Side-chain choices for a nanobody against a DUF6292 protein

The target is a DUF6292 domain-containing protein from Pseudonocardiaceae: MIDDLRDYLAAVSAQVGVGLESCCWGSEAPAWAYVALDWRLSGRDVALLWDAGSGWSIATEPDMGRDLDVVARLDGEVSPPPAAVADFVAALRSDASPEATTAA

The starting binder is a nanobody: QVQLVESGGGLVQPGGSLRLSCAASGFTISDYFMTWVRQAPGKGPEWIAVIENDSPENRTDSTKGRFTISRDNAKNTLYLQMTSLKPEDTALYYCAKFEAEDGPKYYRGPGTQVTVSS

Modelled complex:
Amino acid sequence: MIDDLRDYLAAVSAQVGVGLESCCWGSEAPAWAYVALDWRLSGRDVALLWDAGSGWSIATEPDMGRDLDVVARLDGEVSPPPAAVADFVAALRSDASPEATTAA
Amino acid sequence: QVQLVESGGGLVQPGGSLRLSCAASGFTISDYFMTWVRQAPGKGPEWIAVIENDSPENRTDSTKGRFTISRDNAKNTLYLQMTSLKPEDTALYYCAKFEAEDGPKYYRGPGTQVTVSS
């Protein structure tokens, strides 16, 4: 389980265009992870959040010391295939970027 | 209700030392995974150190041996002792709490600026 989390995060981070160096995780119960993404949404940094109870979410970092603003949750399995997490991120990124929406 | 307030940052010379504090309210820090994170302009966040159950652990090789995370449970306060500071340590430093019990929640304070310059 713990070693599997590190390997899982390595795969997920690579699929979303970063690497394990952008991840922080705790392997104590409940397990959790934070993945810093390399793009912004409305001027805020974007991150993936994970925990063993709730699965994946996307959040933005507020300007000044507030809670992370969760903007979307990935429905379904707690630990889906990395490609499904990447699809989840890509869908939000497409909706949030005016340039991305004009490409369709 | 959850509040984290960092302090102790400032301008220091290379080789200097600082101790950062993070005063927590609205929760008991000994119950949670606590961390120090830093972010330099134009870079992603960097996870420096973590502590749970009074077991500190460094997570970044560049600060290993120079930065030490600790906490005072009676004061509900997290600390980062920084020594041998280098210009590349210049960043906004903030403490963070991760909570997984009722779904994913991640809290951080506004941060305290550390600037290492000659």

Residues are numbered sequentially along each chain, not by an antibody scheme. All structures and all gains or losses in binding described here are computed, not measured.

The site centres on target strands carrying C24, W32, Y34, L49 and D51, bordered by loops carrying E28 and D67. At the start, the binder's F33 and F98 rest against target W32, while its W47 and Y106 meet target Y34.

Round 1. What does P104->L do in the binder's CDR3?

Result: It is expected to help greatly, and it is kept. Proline touches only target L49, whereas leucine also reaches W32 and Y34, aromatic rings that probably suit its longer nonpolar side chain. The pose shifts too, bringing binder W47 against target S22 and C23, so the gain may not all be local.

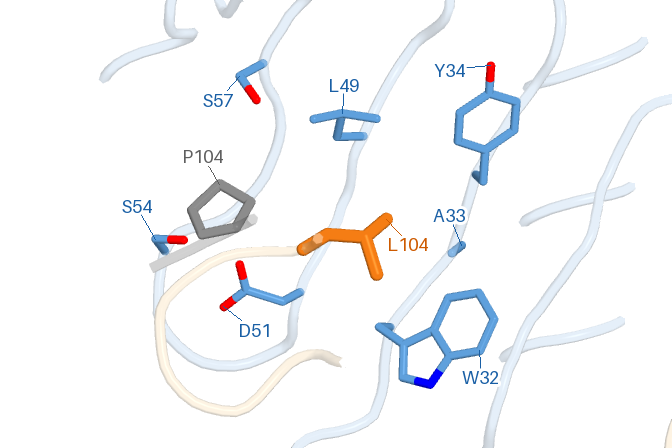
P104->L near target W32, Y34 and L49, with the old side chain gray, the new one orange and target residues blue. Here and below, any dashes link polar atoms that lie close in one sampled model; only those that persist from model to model count as bonds in the text.

Round 2. How does L104->Y fare at the same position?

Result: This change is expected to hurt badly, so leucine stays. Tyrosine keeps target L49 and hydrogen-bonds to D51, but gives up W32 and Y34. The polar bond seems a poor exchange for covering those rings.

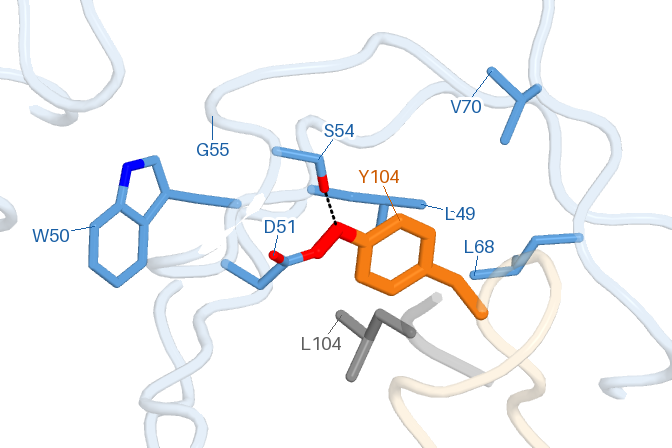
L104->Y with target L49, D51 and L68.

Round 3. What follows from Y106->D, further along CDR3?

Result: Aspartate is expected to hurt severely and is dropped. Tyrosine lies against target Y34, E61 and L68. Aspartate loses these and bonds to the backbone of target D67, close to that residue's own negative charge. Lost packing and repulsion may both contribute.

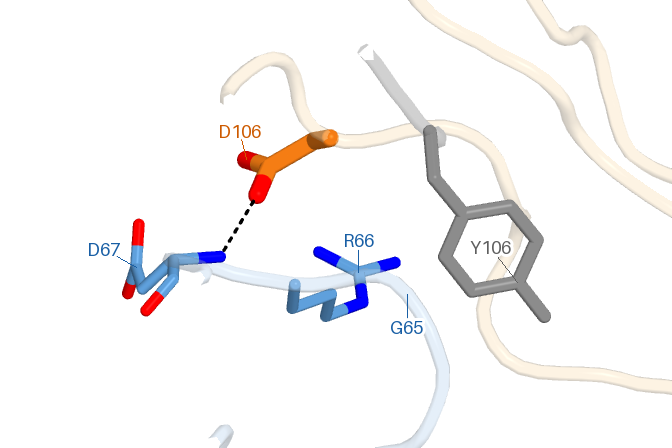
Y106->D with target G65, R66 and D67, the old binder laid onto the new pose.

Round 4. Does K105->H in CDR3 make a difference?

Result: Predicted binding is about the same, and lysine stays. Lysine has no steady partner, while histidine touches and hydrogen-bonds to target D67. That bond may do little more than replace bonds to water.

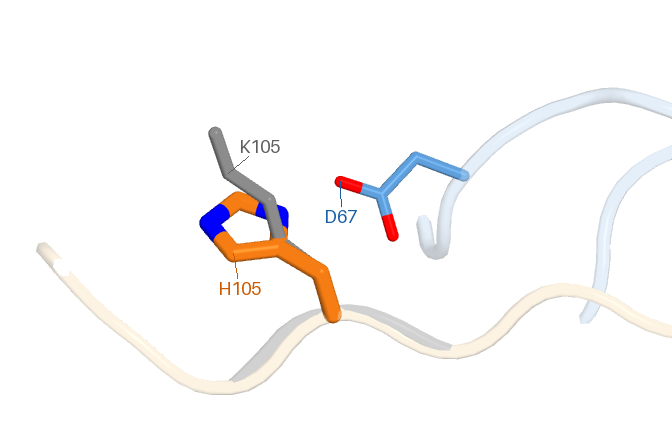
K105->H with target D67.

Round 5. What about V50->L in CDR2?

Result: It is expected to hurt, so valine remains. Valine only grazes target C24, and leucine reaches W32. However, binder F33 loses target C24 and W25, and binder N53 loses its bond to target E28, suggesting that the extra bulk disturbs its neighbours.

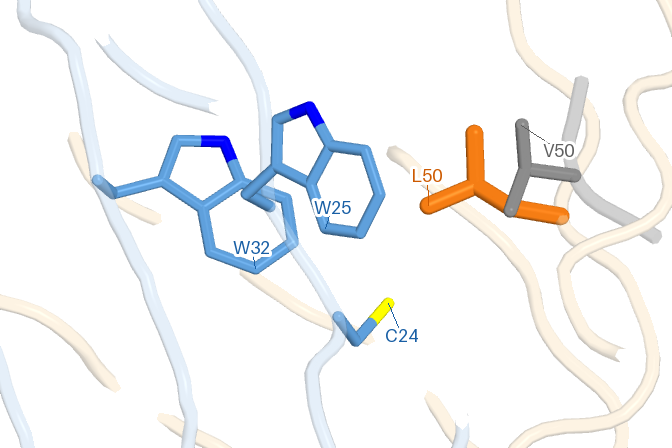
V50->L with target C24, W25 and W32.

Round 6. How does Y106->W compare with the best design so far?

Result: Tryptophan is expected to help, and it is carried forward with L104. It keeps target Y34 and trades E61 and L68 for M64 and G65. In the binder's framework, P45 gains target M64 and W47 makes a backbone hydrogen bond with target E21. The broader ring and these additions apparently outweigh binder L104 losing target L49 and binder R108 losing its salt bridge to target E61.

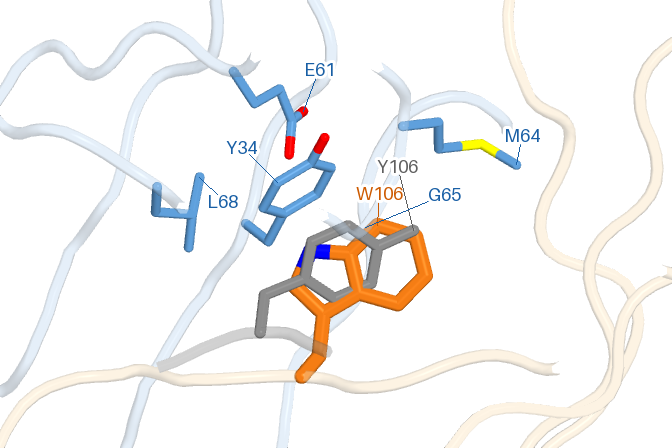
Y106->W with target Y34, E61, M64, G65 and L68.

Round 7. What comes of A100->I in CDR3?

Result: This is expected to help, and I100 joins L104 and W106 in the best design so far. Alanine touches only target W32, while isoleucine spans P30, W32 and D51. The branched side chain probably fills space that a methyl group leaves open.

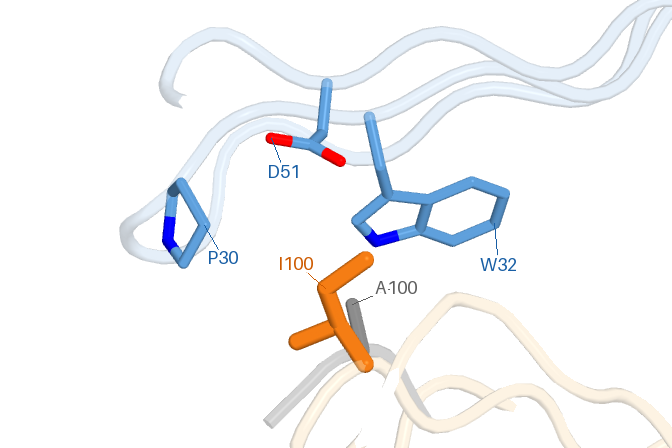
A100->I with target P30, W32 and D51.

Round 8. What does F98->W do nearby in CDR3?

Result: Little effect on binding is expected, and phenylalanine stays. Both rings contact target C24, W32 and Y34, so the larger one finds no new partner. Binder F33 and E52 lose some contact, with no evident net cost.

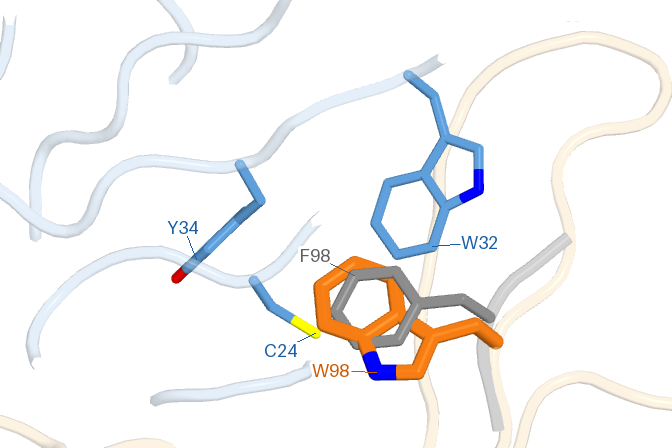
F98->W with target C24, W32 and Y34.

Round 9. How does the binder respond to W106->R?

Result: Arginine is expected to hurt and is set aside. It hydrogen-bonds to target Y34, touches L68 and forms a salt bridge with E61, but leaves tryptophan's partners M64 and G65. Binder P45 and Y94 also lose target M64. Covering that methionine appears to be worth more than the charge pair.

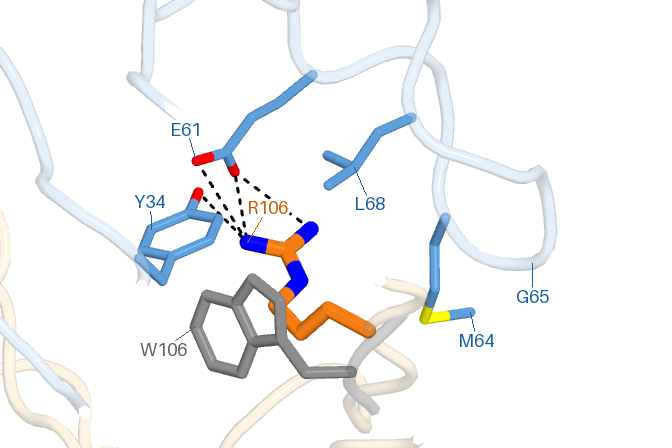
W106->R with target Y34, E61, M64, G65 and L68.

Round 10. Does Y107->L in CDR3 matter?

Result: The prediction is essentially unchanged, and tyrosine remains. Either side chain merely brushes target G65, so there is probably little to gain or lose.

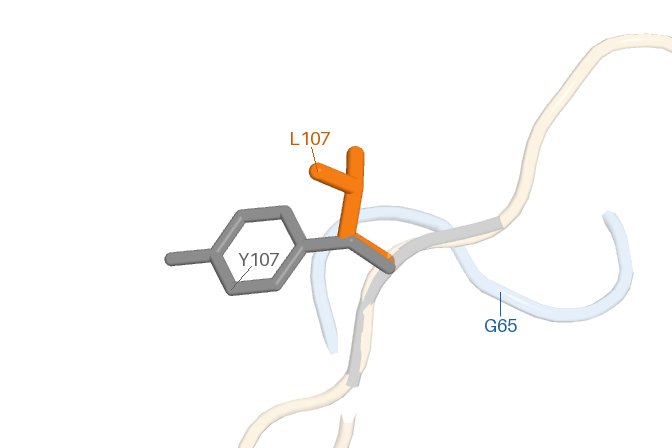
Y107->L with target G65.

Round 11. What happens with E52->H in CDR2?

Result: It is expected to hurt a great deal, so glutamate stays. Despite the nearby negative charge of target E28, glutamate lies along G26, S27 and E28, hydrogen-bonding to the backbone of the latter two and to the S27 side chain. Histidine manages only a bond to target E28. The lost network likely matters more than any relief from repulsion.

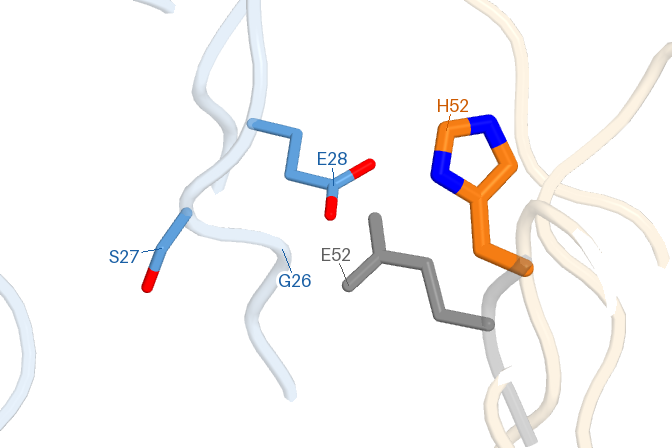
E52->H with target G26, S27 and E28.

Round 12. And E52->K, which reverses the charge?

Result: Lysine is also expected to hurt greatly and is discarded. It makes no lasting contact with the loop that glutamate holds, and binder F33 loses target C24 and W25. Unlike glutamate, lysine cannot accept hydrogen bonds from backbone NH groups, which may be part of the reason.

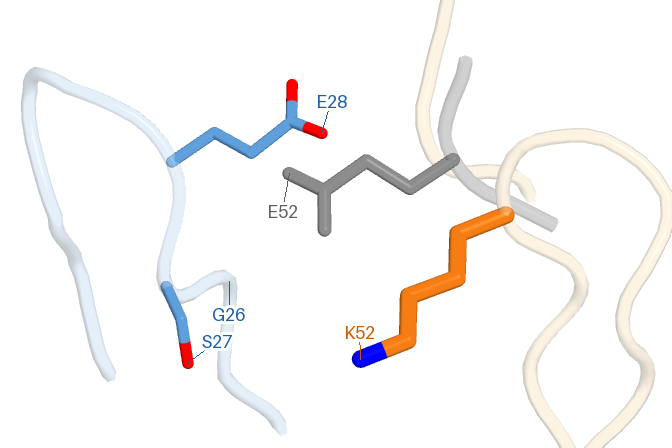
E52->K with target G26, S27 and E28.

Round 13. What is the effect of F33->Y in CDR1?

Result: The added hydroxyl is expected to hurt, and phenylalanine is retained. Tyrosine keeps target G26 and W32 and bonds to the E28 backbone, but leaves C24 and W25. Binder E52 also loses its bonds to target S27, so the two side chains may compete for one loop.

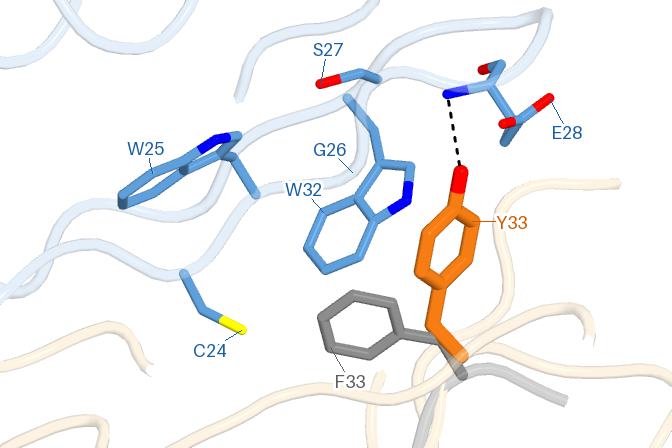
F33->Y with target C24, W25, G26, S27, E28 and W32.

Round 14. How does the same swap fare in CDR3, as F98->Y?

Result: It is expected to hurt here too and is not kept. The ring still meets target C24 and W32 but loses Y34, although binder W47 gains target A36. Since tryptophan is tolerated here, the hydroxyl is a likelier cause than size alone.

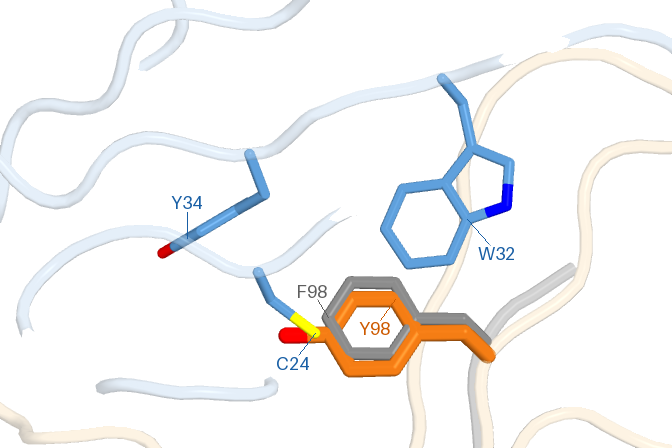
F98->Y with target C24, W32 and Y34.

Round 15. What does W106->Y do now that I100 is present?

Result: Returning to tyrosine is expected to hurt, so tryptophan stays. Tyrosine holds target Y34 and G65 but touches E61 in place of M64, and binder P45 also loses that methionine. This supports the inference that contact with target M64 matters.

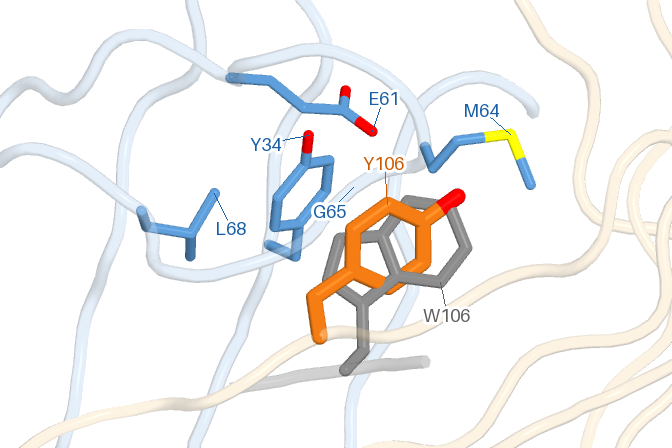
W106->Y with target Y34, E61, M64, G65 and L68.

Round 16. What about K105->R in CDR3?

Result: It is expected neither to help nor to hurt appreciably, and lysine remains. Both side chains are positive and only skim target L68, consistent with a position at the edge of the interface.

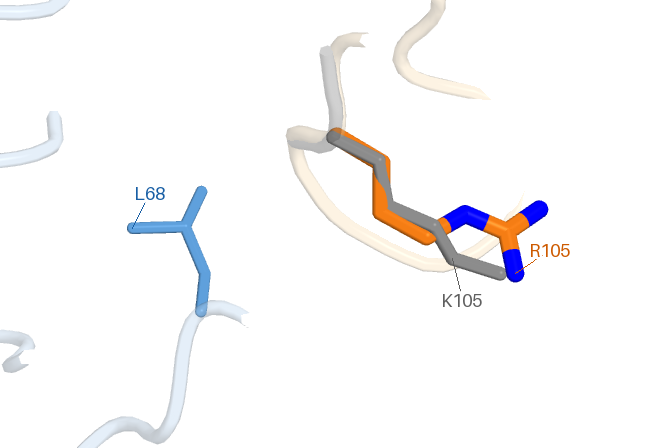
K105->R with target L68.

The best design overall carries A100->I/P104->L/Y106->W: QVQLVESGGGLVQPGGSLRLSCAASGFTISDYFMTWVRQAPGKGPEWIAVIENDSPENRTDSTKGRFTISRDNAKNTLYLQMTSLKPEDTALYYCAKFEIEDGLKWYRGPGTQVTVSS

Together these changes are expected to help greatly relative to the start, though the modelled interface carries only moderate confidence.

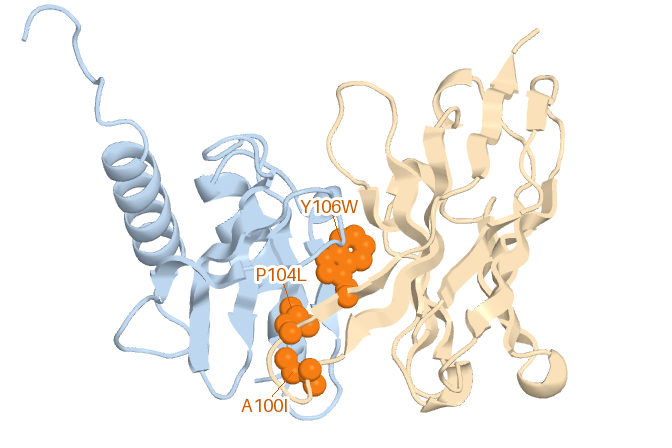
The final complex, with the target pale blue, the binder pale orange and the side chains changed by A100->I/P104->L/Y106->W as orange spheres.

The predictions favor a binder that covers target W32 and Y34 with hydrophobic side chains. That means leucine at binder position 104, isoleucine at 100, phenylalanine or tryptophan at 98, and phenylalanine at 33. At binder 106 they favor tryptophan, which spans target Y34 and M64, and at binder 52 glutamate, which hydrogen-bonds to the target loop at S27 and E28. Binder positions 105 and 107 tolerate the changes tried.

On the binder, the predictions disfavor tyrosine at 33, 98 or 104, leucine at 50, aspartate or arginine at 106, and histidine or lysine at 52. At this site, they advise against adding a hydrogen bond or salt bridge at the cost of nonpolar packing or the network around binder E52.